User: The target is peptide deformylase from unclassified Flavobacteriales: MKLPIYIYGHPVLRKKCKIIDSSYPDLDNLITNMFDTMSGARGVGLAAPQVGLAIKLFLIDIHFIDEENNDEVFKFKRICINPEIIEKKETLQVRESEGCLSIPSLTGDVNRSNYIKVTYLDQNFKKCTEVLRGFSARVFQHEYDHLKGVLFIDYLSNEKRKMMKKKLKNIEKGKFEQLYPIVLKK

The starting nanobody is: EVQLLESGGGEVQPGGSLRLSCAASGFTGGLYVDSWYRQAPGKQREWVSVILDDGSPKYAESVKGRFTISRDNAKNTLYLQMSSLRAEDTAVYYCARLTLNLNRERTYSWGQGTLVTVKP

Predicted structure:
């Protein structure tokens, strides 16, 4: 089932998320619904605050297909409960354009590490540790920020944020092309 | 955005060798793969080789064992080492980069091409 995506300006996107344990009610169904939501919106990542829940959970689902050659280039799918970044190489920063399902129609360039070491719990609450590089590392850091109430626009200069001020106000009011179900502030 | 520039084409006799280069410029990230394509006169463009994000190569059957794709990440340069060249390898060779970014945009970037002619 597809859940509505909470849009910039909604307070849930600024909350510090809480850890969860295996007693969290209906977690398997939530995860299924979050994957359906992400797939319907064509996202590569989705954090629980974006569906209205201030808990430490996000999903990554990267499925990169070279359609001209009908070739599956890259597949990376993770369920991340209570994730932590335990190592980040600041000397490997890469600047890339990012967007967010909760901030439709806006993009901005963000510096992120090209190398992180992370821990998280999978759907069975089993501890996982891995090194992420490149695009997977960027997606993880983007979704991890959501759990801290941090949005990618927070890294943009004050000058650039001033230039986007009208667009951000329009987004808060739902004045954008709505390609998936949404929730606005108020 | 990525700009791609091929070089290294030219004339060669059958059985000869050439090394093509593709210099990428611009500041791009995201998930990407780099490929070589070729187009002979009067024919459709065909895929030749790809190098995946993990460095794994793949080849069309017509070039397997004769061509080697490689990439120097420090120089942002893609290579195609061609050997045992045949008349049917005569074509304009293009490099291409397919990129997936966090905005879910898929973009192909193409070079201008470099001509390889295999003649006696």
């Amino acid at each position: 089932m597809k859940l509505p995506i909470y849009i910039y300006g909604h307070p849930v996107l600024r909350k510090k998320c809480k850890i969860i344990d295996s007693s969290y009610p209906d977690l398997d169904n939530l995860i299924t619904n979050m994957f359906d939501t992400m797939s319907g919106a064509r996202g590569v990542g989705l954090a629980a605050p974006q569906v209205g829940l201030a808990i430490k959970l996000f999903l990554i689902d990267i499925h990169f297909i070279d359609e001209e050659n009908n070739d599956e280039v890259f597949k990376f799918k993770r369920i991340c409960i209570n994730p932590e970044i335990i190592e980040k190489k600041e000397t490997l920063q890469v600047r890339e354009s990012e967007g967010c399902l909760s901030i439709p129609s806006l993009t901005g360039d963000v510096n992120r590490s090209n190398y992180i070491k992370v821990t998280y719990l999978d759907q069975n609450f089993k501890k996982c540790t891995e090194v992420l590089r490149g695009f997977s590392a960027r997606v993880f850091q983007h979704e991890y920020d959501h759990l801290k109430g941090v949005l990618f626009i927070d890294y943009l200069s004050n000058e650039k944020r001033k230039m986007m001020k009208k667009k951000l106000k329009n987004i808060e009011k739902g004045k954008f092309e709505q390609l998936y179900p949404i929730v606005l502030k108020k | 955005e990525v700009q791609l520039l091929e070089s290294g084409g030219g004339e060669v006799q059958p059985g000869g060798s050439l090394r093509l280069s593709c210099a990428a410029s611009g500041f791009t990230g995201g998930l990407y793969v780099d490929s070589w394509y070729r187009q002979a006169p009067g024919k459709q463009r065909e895929w030749v080789s790809v190098i995946l994000d993990d460095g794994s190569p793949k080849y069309a059957e017509s070039v397997k064992g004769r061509f080697t794709i490689s990439r120097d990440n420090a120089k942002n340069t893609l290579y195609l080492q061609m050997s045992s060249l045949r008349a049917e390898d005569t074509a304009v060779y293009y490099c291409a980069r397919l990129t997936l970014n966090l905005n879910r945009e898929r973009t192909y970037s193409w070079g201008q091409g470099t001509l390889v002619t295999v003649k006696p």

How does it sit?

Reply: Every structure and effect on binding here is a computed estimate, plausible but unmeasured. Numbering is sequential, not by an antibody scheme. The binder's Leu31, Leu98 and Leu100 gather around target Phe64, while its Leu102 lies against target Glu98, Phe135 and His142. Binder Arg45 and Lys58 form salt bridges with target Glu68 and Asp71.

User: What about leucine 31 to tyrosine with leucine 98 to tyrosine?

Reply: Leu31 touches target Phe64, Phe74 and Phe135, and Leu98 meets target Phe64 and Asp66. The mutant ranks far better and becomes the working design. The pose shifts: Tyr31 rests against target Glu96, Gly134, Phe135 and Arg138, hydrogen bonding to the arginine, while Tyr98 stays on target Phe64. That bond may help, but neither replacement is tested alone.

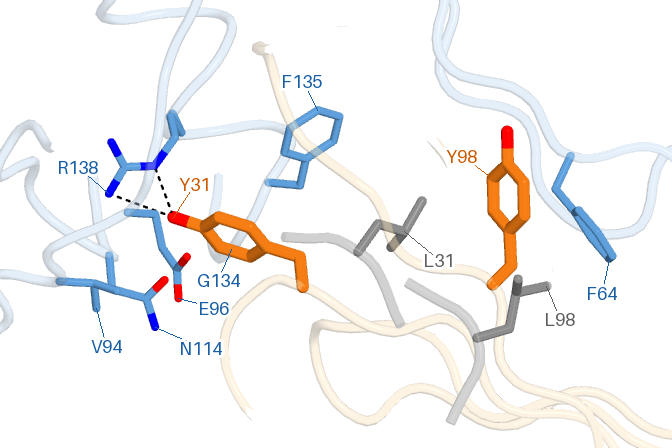
Leucines 31 and 98 to tyrosine near target Phe64 and Arg138, with old side chains gray, new ones orange and target residues blue. The close-ups each come from a single predicted structure, whose polar contacts are dashed; the description keeps to bonds found in a majority of the models.

User: And tyrosine 31 to tryptophan with asparagine 101 to tyrosine?

Reply: Tyr31 bonds to target Arg138, while Asn101 only grazes target Phe135. This mutant underperforms the working design in silico. In a shifted pose, Trp31 moves to the target's three phenylalanines, and Tyr101 remains peripheral. Losing the tyrosine's hydrogen bond may contribute.

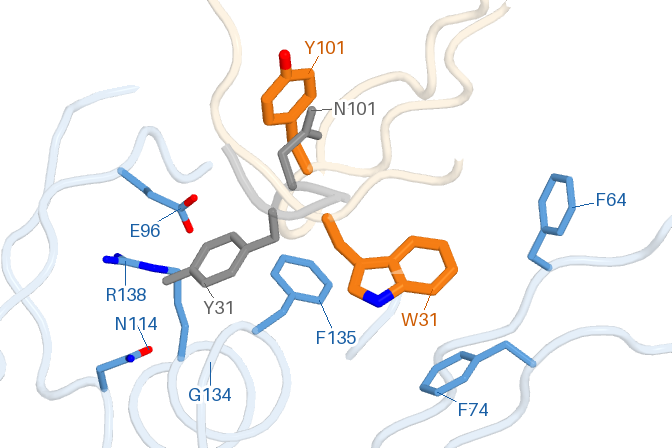
Tyrosine 31 to tryptophan and asparagine 101 to tyrosine, near target Phe64, Phe74 and Phe135.

User: How about glycine 30 to alanine with tyrosine 31 to phenylalanine?

Reply: The Gly30 backbone bonds to target Glu96, and Tyr31 to target Arg138. The predicted effect is negative. Ala30 rests against target Glu96, and Phe31 settles on target Ile62, Phe74 and Phe135. Without a hydroxyl, the ring plausibly loses its polar anchor, though the alanine may also cost something.

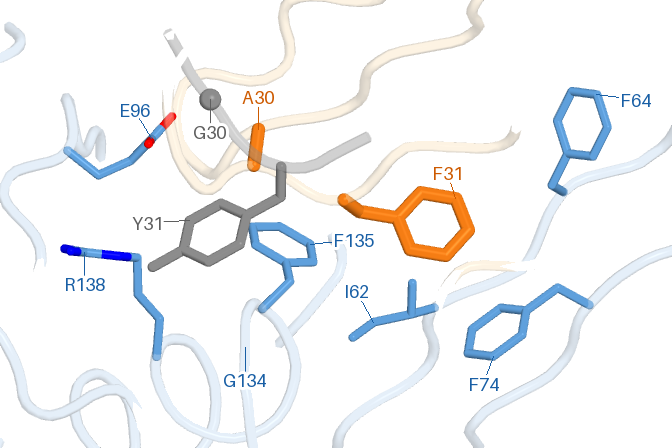
Glycine 30 to alanine and tyrosine 31 to phenylalanine, near target Ile62, Phe74 and Glu96.

User: What of tyrosine 31 to arginine with lysine 58 to leucine?

Reply: Tyr31 lies against target Glu96 and Arg138, and Lys58 now just brushes target Val73. The mutant is far inferior by the score. Arg31 forms a salt bridge with target Glu96 and bonds to target Asn114, while Leu58 stays marginal. Binder Gly30 loses its bond to that glutamate, so the new pairing may displace more useful contacts.

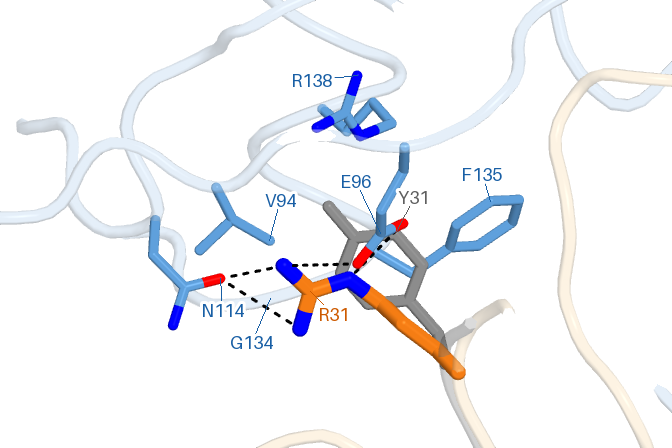
Tyrosine 31 to arginine, near target Glu96, Asn114 and Arg138.

User: And leucine 100 to valine with asparagine 101 to methionine?

Reply: Leu100 rests on target Phe135, which Asn101 hardly reaches. This pair ranks far worse. Both new side chains only skim the target, and binder Tyr31 loses its bond to target Arg138. Valine may be too short to maintain the hydrophobic packing.

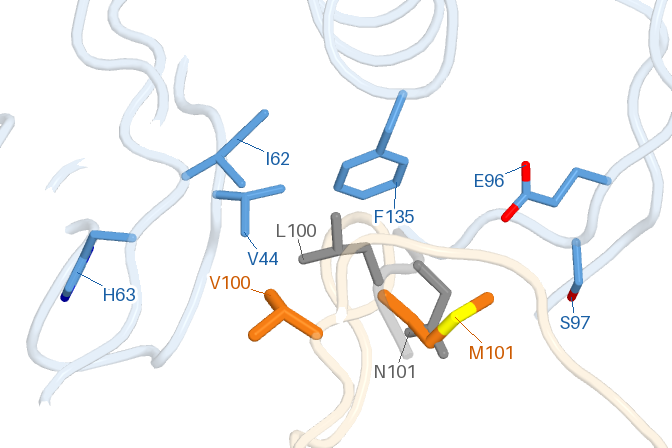
Leucine 100 to valine and asparagine 101 to methionine, near target Val44, Glu96 and Phe135.

User: What if leucine 100 to valine comes with aspartate 53 to valine?

Reply: Both old residues engage target Phe135, Leu100 by packing and Asp53 by a hydrogen bond to its backbone. The predicted effect is strongly negative. No reliable pose emerges, so blaming the loss of those contacts is only a guess.

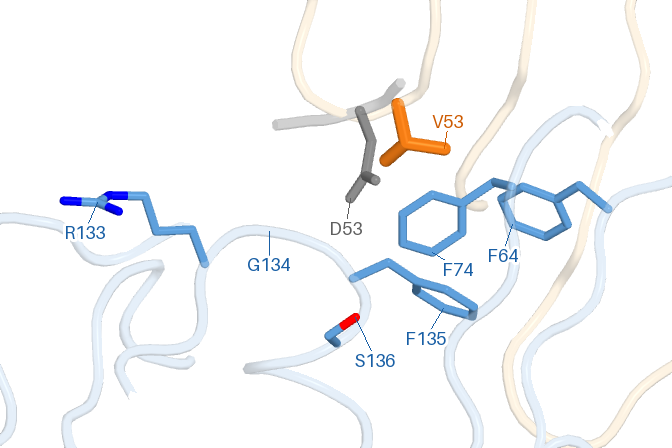
Aspartate 53 to valine, near target Arg133, Gly134 and Phe135.

User: How about glycine 29 to serine with tyrosine 108 to glutamine?

Reply: Gly29 grazes target Glu96, and Tyr108 leans on target Phe64. The mutant ranks about the same and is not kept. Ser29 gains a hydrogen bond to target Glu96, and Gln108 still meets the phenylalanine. The new bond may merely replace one with water.

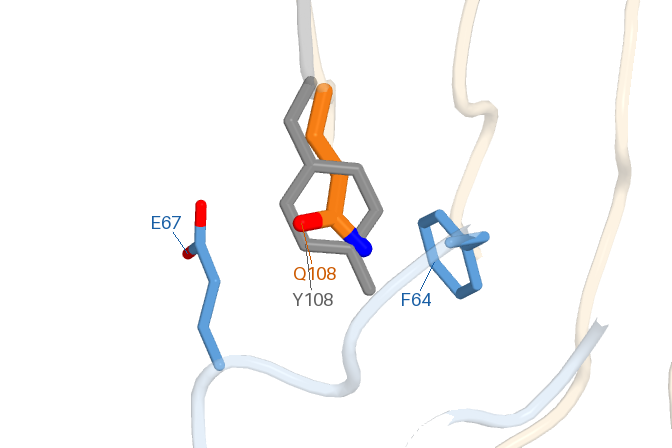
Tyrosine 108 to glutamine, near target Phe64 and Glu67.

User: What does arginine 104 to glycine do?

Reply: Arg104 bonds to the backbone of target Ala41 and touches target Leu101. The mutant is inferior by the score. Gly104 makes no lasting contact, which suggests that the arginine's reach is useful in this pose.

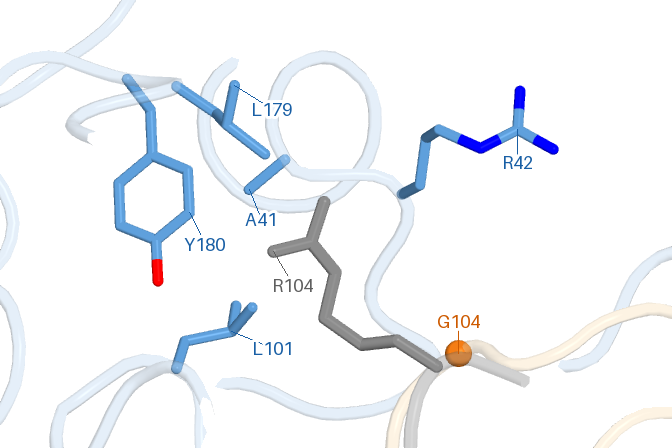
Arginine 104 to glycine, near target Ala41, Arg42 and Leu101.

User: And lysine 58 to leucine with tyrosine 108 to tryptophan?

Reply: Lys58 scarcely meets target Val73, and Tyr108 sits on target Phe64. The predicted effect is neutral, so the working design stays. Both replacements keep those contacts. Binder residues 102 to 104 lose some of theirs, and the contacts do not explain why that costs so little.

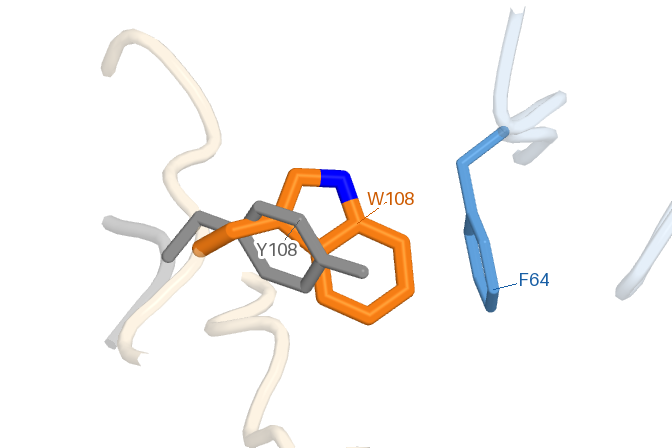
Tyrosine 108 to tryptophan, beside target Phe64.

User: What about asparagine 103 to glutamine with arginine 106 to tryptophan?

Reply: Asn103 bonds to target Ser97 and touches target Thr107, while Arg106 sits near the like charge of target Arg42. The mutant badly underperforms in silico. It cannot be placed with confidence, so the cause is unclear, although the new side chains may fit the loop poorly.

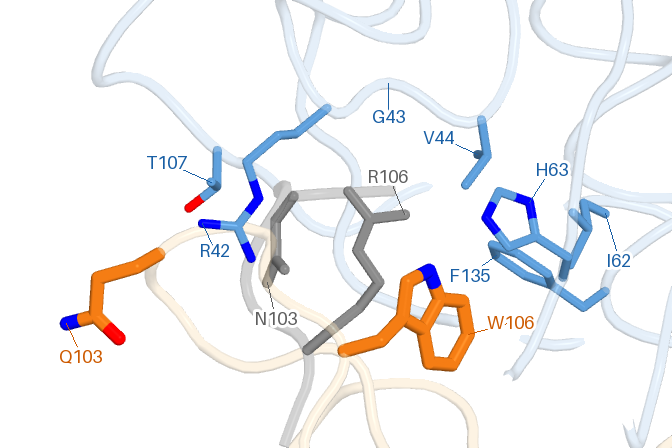
Asparagine 103 to glutamine and arginine 106 to tryptophan, laid onto the earlier pose near target Arg42 and Thr107.

User: And tyrosine 31 to aspartate with aspartate 54 to isoleucine?

Reply: Tyr31 contacts target Glu96, Gly134, Phe135 and Arg138, and Asp54 lies against target Arg133. This mutant ranks far worse. There is no dependable pose to read, but it may suffer from losing the ring, placing an acid near target Glu96, or removing one beside target Arg133.

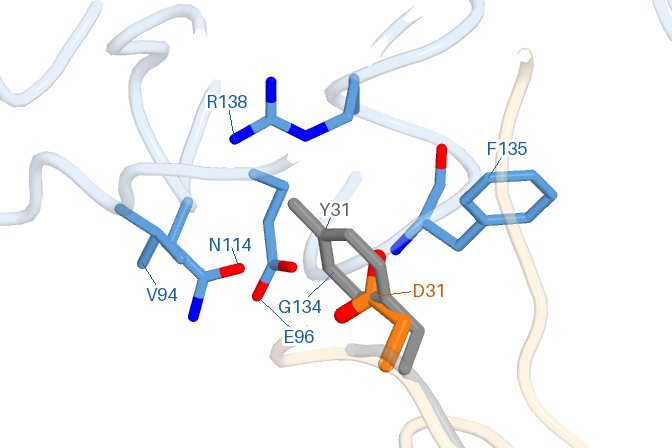
Tyrosine 31 to aspartate, near target Glu96, Phe135 and Arg138.

User: How about tyrosine 31 to leucine with leucine 52 to tyrosine?

Reply: Tyr31 holds its bond to target Arg138, and Leu52 touches target Phe74. The mutant outperforms the working design in silico and takes its place. The pose shifts, returning Leu31 to target Phe64, Phe74 and Phe135. Tyr52 hydrogen bonds to target Asp66 and Asp71 and rests on target Val73, while binder Tyr37 bonds to target Glu68. Engaging this acidic stretch probably outweighs the contacts given up.

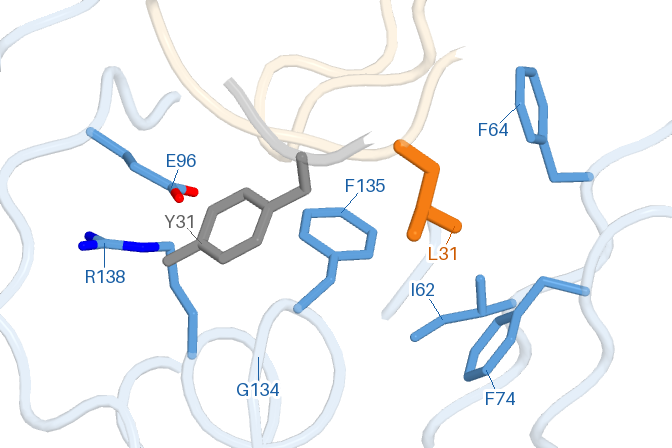
Tyrosine 31 to leucine, near target Phe64, Phe74 and Phe135.

User: From there, what of leucine 31 to tryptophan with leucine 100 to tyrosine?

Reply: Leu31 sits among those three phenylalanines, and Leu100 now touches target Val44 and Phe64. By the score, the result is far inferior. Trp31 moves toward target Glu96 and Arg138, Tyr100 meets target Phe64 and Phe135, and binder Tyr37 and Trp47 leave target Glu68. The larger rings seem to push the binder into a less favorable pose.

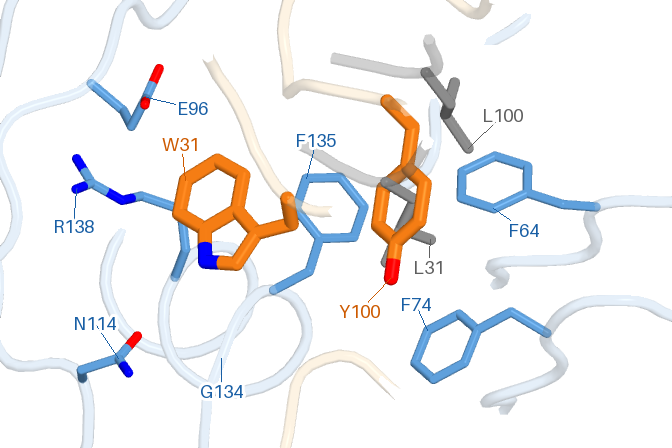
Leucine 31 to tryptophan and leucine 100 to tyrosine, near target Phe64, Phe135 and Arg138.

User: What does tyrosine 32 to aspartate do?

Reply: Tyr32 makes only glancing contact with target Phe64. The predicted effect is strongly negative, with no trustworthy pose. So slight a contact does not explain this. The ring may support the binder's own loops, or a charge may be unwelcome beside the hydrophobic patch.

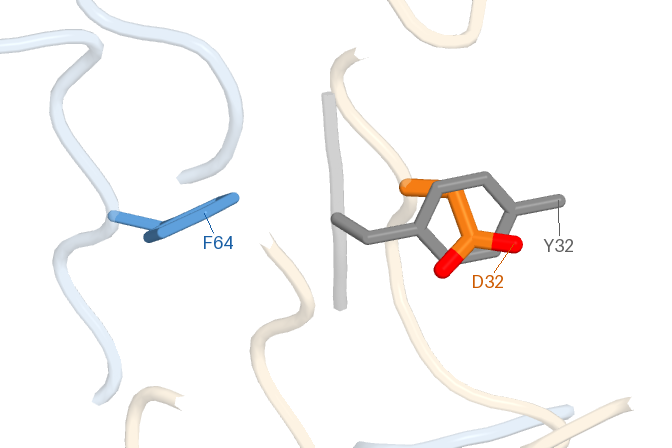
Tyrosine 32 to aspartate, laid onto the earlier pose beside target Phe64.

User: And arginine 104 to glycine in this working design?

Reply: Here Arg104 bonds to the backbone of target Ala41 and touches target Arg42, Gly43 and Leu101. The mutant ranks better and is kept. Gly104 only brushes the target, but binder Asn103 now meets target Gly99, and binder Arg106 leaves target Arg42 and bonds to the backbone of target His63. Glycine may let the loop relax in this pose, a benefit it apparently lacks in the earlier one.

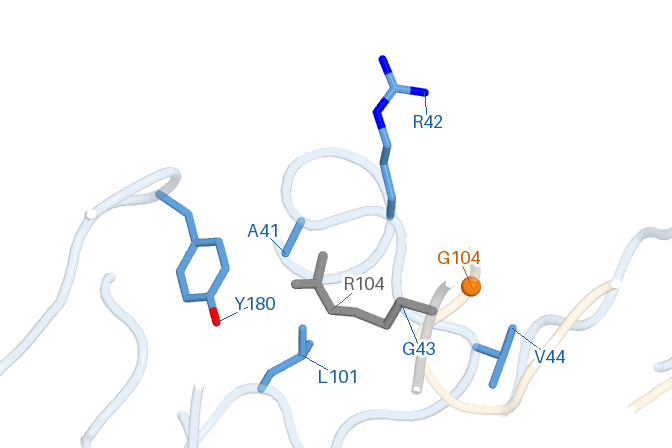
Arginine 104 to glycine, near target Ala41, Arg42, Gly43 and Val44.

User: Which design comes out on top?

Reply: That last mutant, which ranks far better than the start and has a confidently predicted interface. It carries leucine 52 to tyrosine, leucine 98 to tyrosine and arginine 104 to glycine: EVQLLESGGGEVQPGGSLRLSCAASGFTGGLYVDSWYRQAPGKQREWVSVIYDDGSPKYAESVKGRFTISRDNAKNTLYLQMSSLRAEDTAVYYCARYTLNLNGERTYSWGQGTLVTVKP

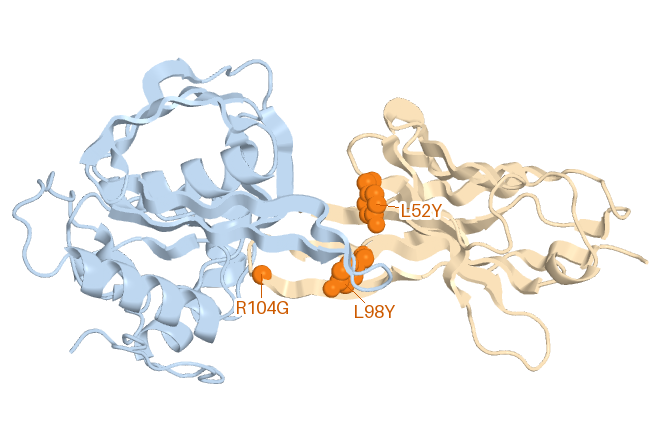
The final complex, with the target pale blue, the binder pale orange and side chains that differ from the start as orange spheres.

User: What does this target want from a binder?

Reply: The predictions favor hydrophobic cover for target Phe64, Phe74 and Phe135, supplied by binder Leu31, Tyr98, Leu100 and Leu102. They also favor hydrogen bond donors and a positive charge facing target Asp66, Glu68 and Asp71, supplied by binder Tyr37, Tyr52 and Lys58.

Some preferences depend on the pose. Binder position 31 suits tyrosine when facing target Arg138, but leucine serves alongside binder Tyr52, and glycine at 104 is favored only in the latter setting. Binder position 108 appears tolerant.

The predictions argue against aspartate at binder position 32. Less certainly, because these replacements come paired with others, they also discourage tryptophan or a charge at 31, valine or tyrosine at 100, hydrophobic residues at 53 or 54, and glutamine at 103 with tryptophan at 106.